# Minibinder variants against a Neisseriales MarR-type protein

The target is an HTH marR-type domain-containing protein from Neisseriales.

Target sequence: MVGNSTNVRLEMEVCNLDAVFIELQSAIQKSNRLLQLKLKKEFLKRRSVIYLIAIFLNQGITMQDLALLMQVDKGTITKTIKSLCAAGVIKKLQDEKDKRIWHLYSADNLDEFYLEINSQYNQIFSSLFNNYSEEKIELLKSYITRITNNINTLKSLH

Starting binder sequence: DDIFRDFFRLFFEFLLVLLRLLDEDDDDDDDDDDDDDDDDFLFIMALIMFLKFFEELKKMKKSGKKSEEEIREVMNEKFDFMKEMFGV

Computed backbone of the complex, before any changes:
């Protein structure tokens, strides 16, 4: 209530700082959502990424062994594996001895996937800092660093 | 020559821990992207940091200025940073 000068707390009001922090976090979230939309790739979903890396590390892993590694039912992984195959980032080869078994491999063109993601990310971030000088960007980084240091100081006091 | 394989192994382990901390729903209906943006956000952020860090490692190895042991120390430091940042 502002109607009594002895009760007004003017010097400790820092309302603009929380708004700046909220807007920064919102801008980061919007940037990542824009990246998802621009890439239009289902394999960027969190479970898809984990399976892609698991297959990369375990070339030739069977559908059953992947399910065991991820501690999920084989039916659970089937839809995700289908999407990764359709996107061309993995391939499925049938076992020569048992036609019910499928082996999973990383596709040969993973570098193109990587380059596309990196390119879209760089385009988004270049646009975020459009018309910003390098000096202003470094100054902004220094302010963010100061905030991080203040947070670390508060954590050590408590 | 195994440093990049070690990098992906460390990232895989990181993502597994992150996934379990989030108690992720593993349903197949990911066509609807209205539901849980926070979890997708964390994985996209981690993926972006992973890609940028992987580029840095490739440049360090290509330059020849650092030994493989020195590059592995930089790699371990970066993963410690990622673990702290994501609460892993």
């Amino acid at each position: 209530m502002v109607g009594n000068s002895t009760n007004v707390r003017l010097e400790m009001e820092v309302c603009n700082l929380d708004a700046v922090f909220i807007e920064l976090q919102s801008a980061i979230q919007k940037s990542n959502r824009l990246l998802q939309l621009k890439l239009k790739k289902e394999f960027l979903k969190r479970r898809s990424v984990i399976y892609l890396i698991a297959i990369f590390l375990n070339q030739g892993i069977t559908m059953q062994d992947l399910a065991l590694l991820m501690q999920v039912d084989k039916g659970t992984i089937t839809k995700t594996i289908k999407s990764l195959c359709a996107a061309g980032v993995i391939k499925k080869l049938q076992d020569e001895k048992d036609k019910r078994i499928w082996h999973l491999y990383s596709a040969d063109n993973l570098d193109e996937f990587y380059l596309e993601i990196n390119s879209q990310y760089n385009q988004i971030f270049s646009s975020l800092f459009n018309n910003y000088s390098e000096e202003k960007i470094e100054l902004l980084k220094s302010y963010i660093t100061r905030i991080t240091n203040n947070i670390n100081t508060l954590k050590s006091l408590h | 020559d195994d440093i990049f394989r070690d990098f992906f192994r460390l990232f895989f382990e990181f993502l597994l821990v992150l996934l379990r901390l989030l108690d992720e729903d593993d349903d197949d209906d990911d066509d609807d992207d209205d539901d849980d943006d926070d979890d997708d956000f964390l994985f996209i952020m981690a993926l972006i940091m992973f890609l940028k860090f992987f580029e840095e490692l490739k440049k360090m190895k290509k330059s020849g200025k650092k030994s493989e042991e020195e590059i592995r120390e930089v790699m371990n430091e970066k993963f410690d940073f990622m673990k702290e940042m994501f609460g892993v």

All structures and effects on binding described here are computed predictions, not measurements.

Variant 1. On this prediction, swapping leucine 47 to valine in the binder's second helix would make binding no different. Leu47 only grazes the target's Leu44, Val49 and Ile117, whereas the shorter valine settles against Val49. The binder moves on the target and trades some contacts for others, with no net benefit. The starting design remains the parent, the best design so far and the base for the next swap.

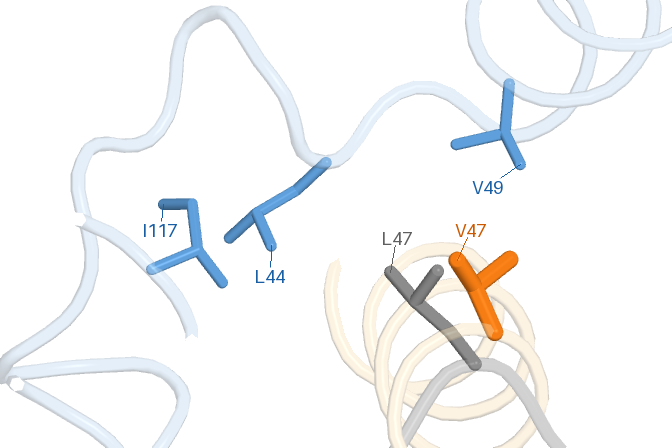
Leucine 47 to valine, with the old side chain in gray, the new one in orange and the target's Leu44, Val49 and Ile117 in blue. Dashes in these pictures mark polar contacts in a single prediction; the text follows the consensus of the predictions, so the two can differ.

Variant 2. For aspartate 29 to asparagine, in a binder loop, the computed result is parity with the parent. Asp29 brushes the target's Lys79, and the neutral amide finds no lasting partner. So marginal a contact probably gains little from the charge. The parent keeps Asp29.

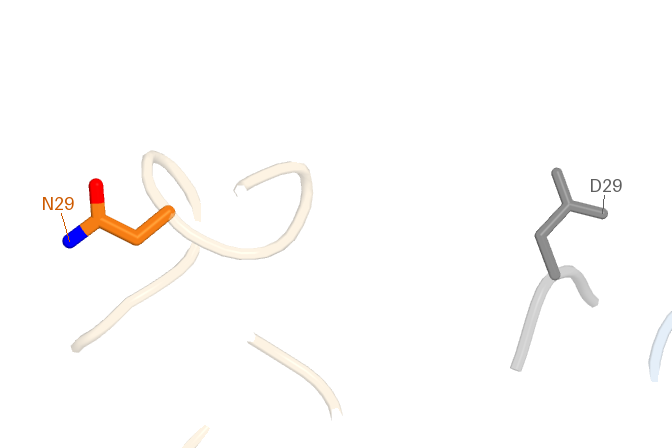
Aspartate 29 to asparagine, with the old binder overlaid on the new pose and no target residue near enough to show.

Variant 3. Engineered into the parent's first helix, leucine 19 to aspartate is predicted to tighten binding greatly. Leu19 lies against the target's Arg47 and Ile50 but has no charge to offer the arginine. Aspartate keeps those contacts, reaches the target's Arg46 and forms salt bridges with both arginines. The binder's Leu22 also comes to rest on Arg46, while its Asp39 stops packing there. The likely source of the gain is a negative charge placed beside a positive patch. This variant becomes the parent.

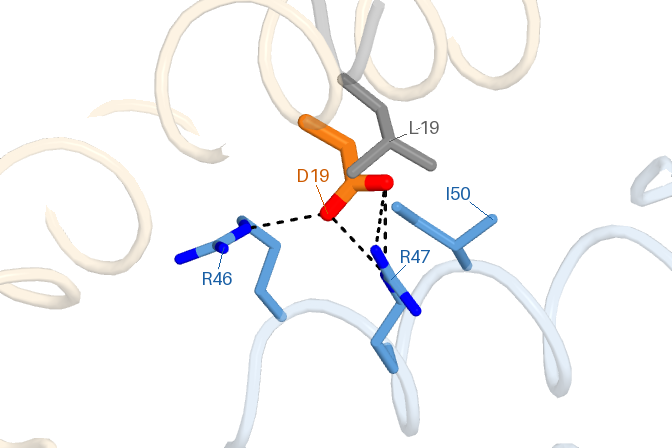
Leucine 19 to aspartate, beside the target's Arg46, Arg47 and Ile50.

Variant 4. The arginine 5 to phenylalanine form of the binder is expected to grip the target about as tightly as the parent. Near the start of the first helix, Arg5 rests on the target's Leu57 and hydrogen-bonds to its backbone. Phenylalanine keeps the packing but cannot make the bond, which suggests that the bond is dispensable or that the ring makes up for it. Arg5 stays.

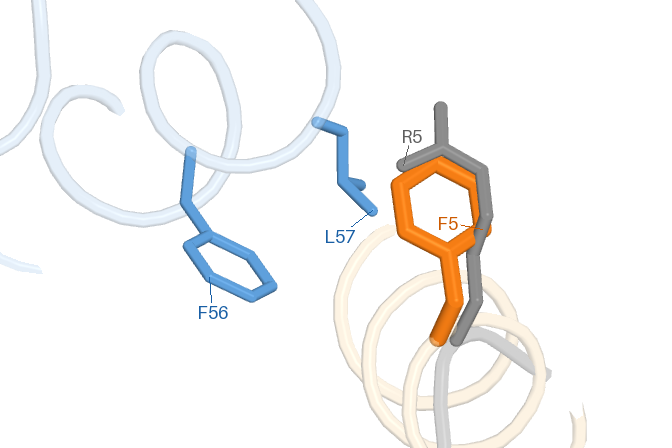
Arginine 5 to phenylalanine, with the target's Phe56 and Leu57.

Variant 5. Swapping leucine 47 to isoleucine would leave predicted binding essentially unchanged. In the current parent, Leu47 sits against the target's Val49. Isoleucine holds that contact and adds the target's Phe43, and the binder's Asp37 gains a salt bridge to the target's Lys45, yet these additions bring no advantage. Together with variant 1, this suggests that the site accepts aliphatic side chains of differing shape. Leucine is retained.

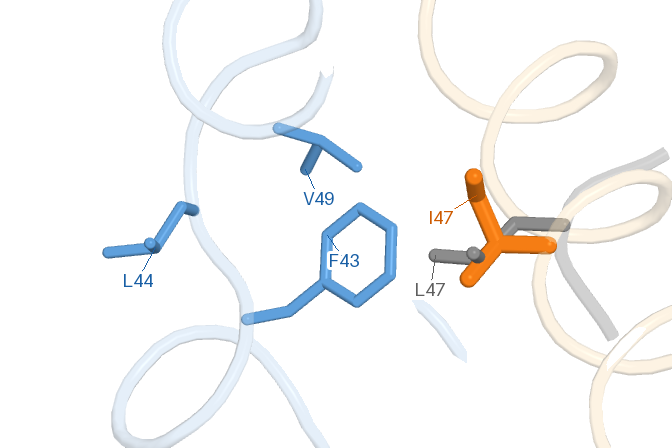
Leucine 47 to isoleucine, with the target's Phe43, Leu44 and Val49.

Variant 6. With leucine 15 to phenylalanine, in the first helix, modelled binding shows a large loss relative to the parent. Leu15 fits against the target's Ile50, while the ring makes only glancing contact with Ile50 and Ile53. Both side chains are hydrophobic, so the problem is probably shape: a bigger, flat ring seems unable to sit where the branched leucine does. The swap is dropped.

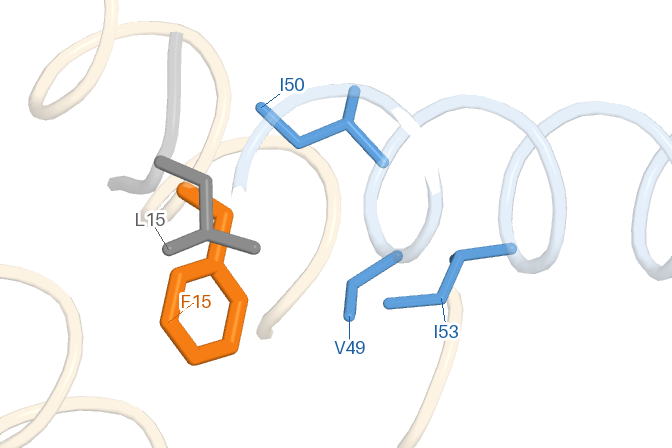
Leucine 15 to phenylalanine, near the target's Val49, Ile50 and Ile53.

Variant 7. Introduced into the parent, aspartate 19 to alanine loosens predicted binding. The salt bridges to the target's Arg46 and Arg47 disappear, and the remaining methyl group scarcely reaches Arg46 and Ile50. Alanine suits a helix well, so the loss more plausibly comes from the missing charge and reach. This supports the reading of variant 3, and Asp19 stays.

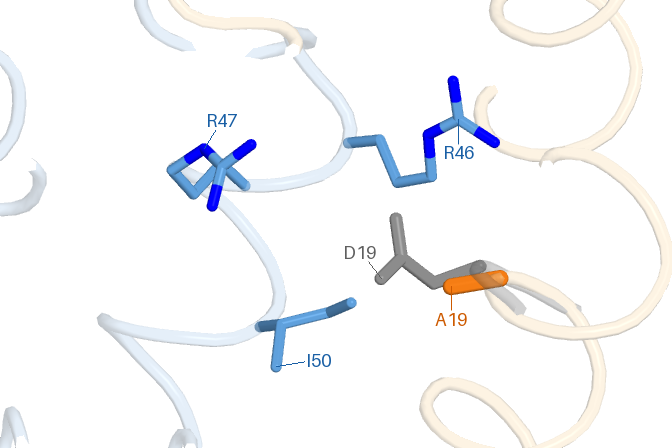
Aspartate 19 to alanine, with the target's Arg46, Arg47 and Ile50.

Variant 8. The leucine 22 to phenylalanine form is predicted to hold the target about as firmly as the parent does. Either side chain, at this point along the first helix, leans on the target's Arg46. The neighboring binder residue Asp23 loses its salt bridge to the target's Arg47 without an evident net cost. There appears to be room for a ring here but no reward for one, and Leu22 is kept.

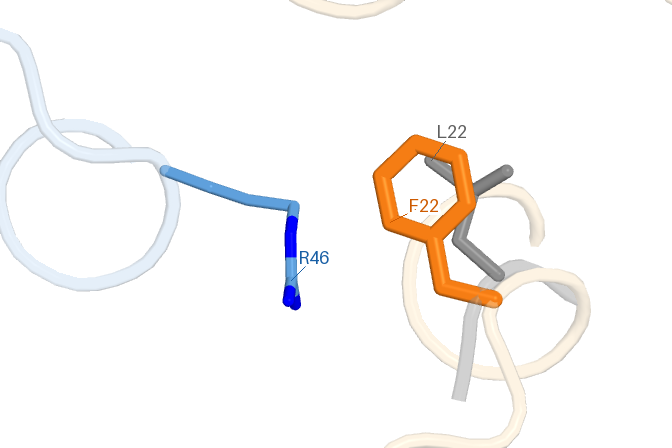
Leucine 22 to phenylalanine, against the target's Arg46.

Variant 9. According to the prediction, aspartate 34 to glutamate would make no real difference to binding. Asp34, in a binder loop, has only a faint contact with the target's Lys45. Glutamate carries the same charge on a longer arm but does not settle on any target residue, so the extra length seems to offer nothing. The parent is unchanged.

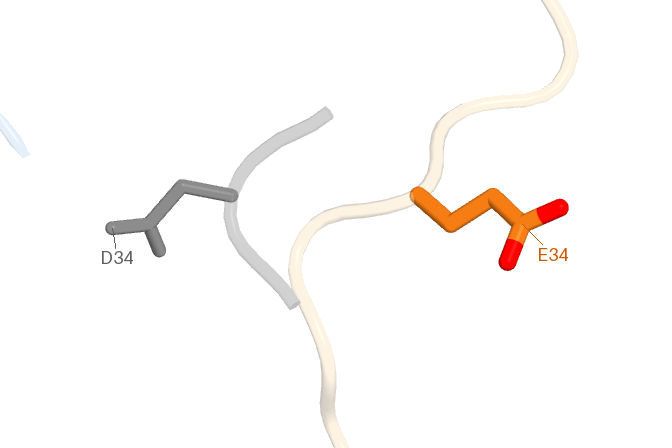
Aspartate 34 to glutamate, with the old binder superimposed on the new pose and no target residue within drawing range.

Variant 10. For aspartate 40 to asparagine, early in the second helix, computed binding is level with the parent. Asp40 skims the target's Gln36, Lys45 and Arg46, and asparagine skims only Arg46. Unlike Asp19, this aspartate makes no salt bridge despite its basic neighbors, which may explain why its charge can go at no cost. The swap is not carried forward.

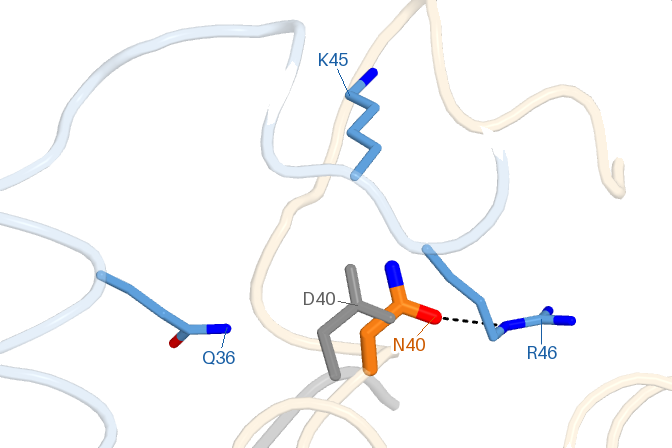
Aspartate 40 to asparagine, near the target's Gln36, Lys45 and Arg46.

Variant 11. Placed in the parent's third helix, glutamate 84 to glutamine is predicted to preserve binding. Glu84 forms a salt bridge with the target's Lys155, and glutamine has no persistent contact. Elsewhere, the binder's Asp40 meets the target's Lys45 and hydrogen-bonds to the backbone of Arg46, and the binder's Phe41 picks up the target's Leu35. Either the lost bridge matters little or these gains offset it. Glu84 remains.

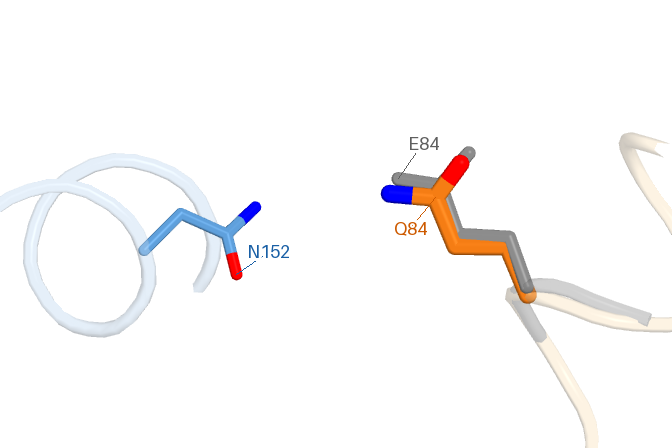
Glutamate 84 to glutamine, with the old binder overlaid on the new pose and the target's Asn152 shown.

Variant 12. The aspartate 19 to phenylalanine form is modelled as gripping the target far less tightly. Aspartate's salt bridges to the target's Arg46 and Arg47 and its packing against Ile50 give way to a light touch on Arg46. A new contact between the binder's Asp40 and the target's Lys45 does not compensate. Aromatic rings can stack on arginine, but this one is probably too bulky for the site as well as uncharged. Aspartate outperforms leucine, alanine and phenylalanine here, and it stays.

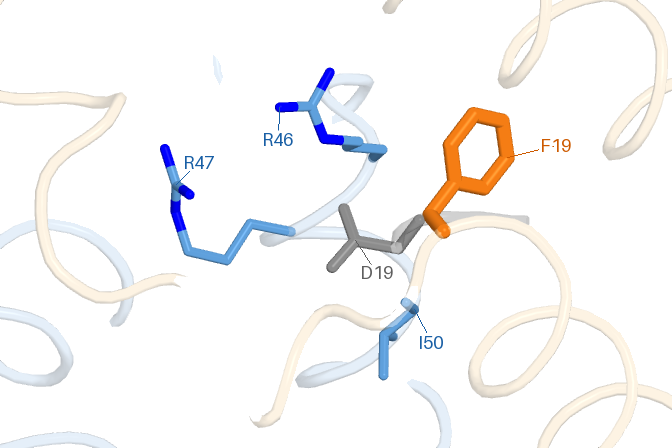
Aspartate 19 to phenylalanine, with the target's Arg46, Arg47 and Ile50.

Variant 13. On this prediction, phenylalanine 8 to histidine, in the first helix, would make binding much stronger. Phe8 lies against the target's Ile53, Phe56 and Leu57. Histidine keeps Phe56, gives up the others, and both contacts and hydrogen-bonds to the target's Tyr114. The binder's Lys58 also gains a salt bridge to the target's Asp111. A smaller, polar ring may suit this spot because it can pack against aromatic neighbors while pairing with a tyrosine. This variant becomes the parent.

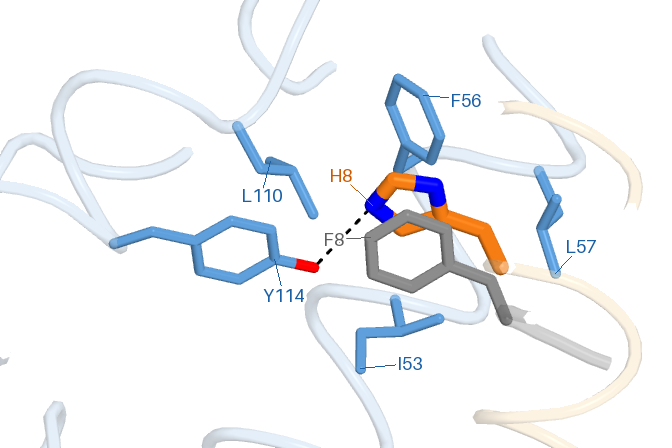
Phenylalanine 8 to histidine, among the target's Ile53, Phe56, Leu57, Leu110 and Tyr114.

Variant 14. With phenylalanine 43 to methionine, in the binder's second helix, predicted binding is on a par with the parent. The ring rests on the target's Arg46 and Val49, and the flexible methionine keeps both and adds Ile50. The binder repositions, and among other changes its Asp37 gains a salt bridge to the target's Lys40 while its His8 loses both packing and hydrogen bond to Tyr114. The gains may balance the losses, but the result cautions against crediting that hydrogen bond alone for variant 13. The binder keeps Phe43.

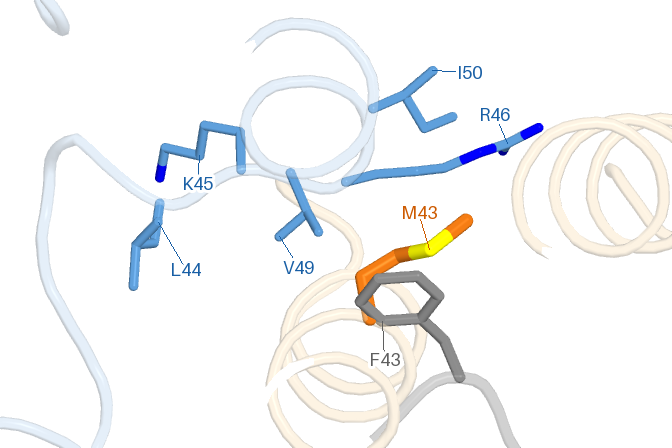
Phenylalanine 43 to methionine, with the target's Leu44, Lys45, Arg46, Val49 and Ile50.

Variant 15. Built into the parent, arginine 5 to tyrosine is expected to maintain binding. Like arginine, tyrosine lies against the target's Leu57 and hydrogen-bonds to its backbone. Arginine, phenylalanine and tyrosine all serve here, so their shared packing against Leu57 may be all this position needs. Arg5 is left in place.

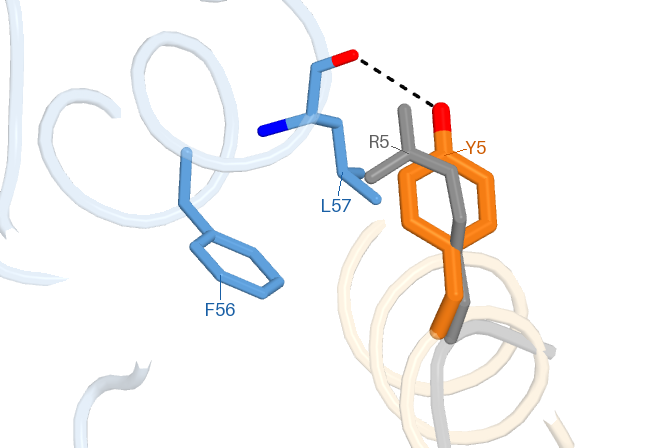
Arginine 5 to tyrosine, with the target's Phe56 and Leu57.

The best design overall is variant 13, which combines leucine 19 to aspartate with phenylalanine 8 to histidine. Its interface is confidently modelled, and it is predicted to bind far better than the starting design.

Final binder sequence: DDIFRDFHRLFFEFLLVLDRLLDEDDDDDDDDDDDDDDDDFLFIMALIMFLKFFEELKKMKKSGKKSEEEIREVMNEKFDFMKEMFGV

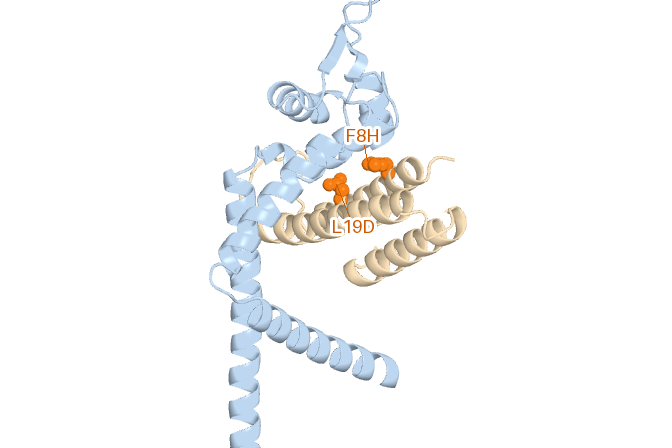
The final complex, with the target in pale blue, the binder in pale orange and the side chains that differ from the start as orange spheres.

Against this target, the predictions favor a first helix with aspartate at position 19, facing the target's Arg46 and Arg47, histidine at 8, beside the target's Phe56 and Tyr114, and leucine at 15, against the target's Ile50. The modelled interface also rests on hydrophobic binder residues that were never varied: Phe11, Phe12 and Leu16 cover the target's surface around Ile50, Ile53, Leu57 and Met70, while Phe41, Ile44, Ile48, Leu51 and Phe54 line the target from Ile28 to Leu44 and from Tyr114 to Tyr121. Binder positions 5, 22, 43 and 47 tolerate the alternatives tried, and modest changes to the acidic residues at 29, 34, 40 and 84 make little predicted difference. The swaps to avoid are phenylalanine at 15, a return to phenylalanine at 8, and a nonpolar side chain at 19.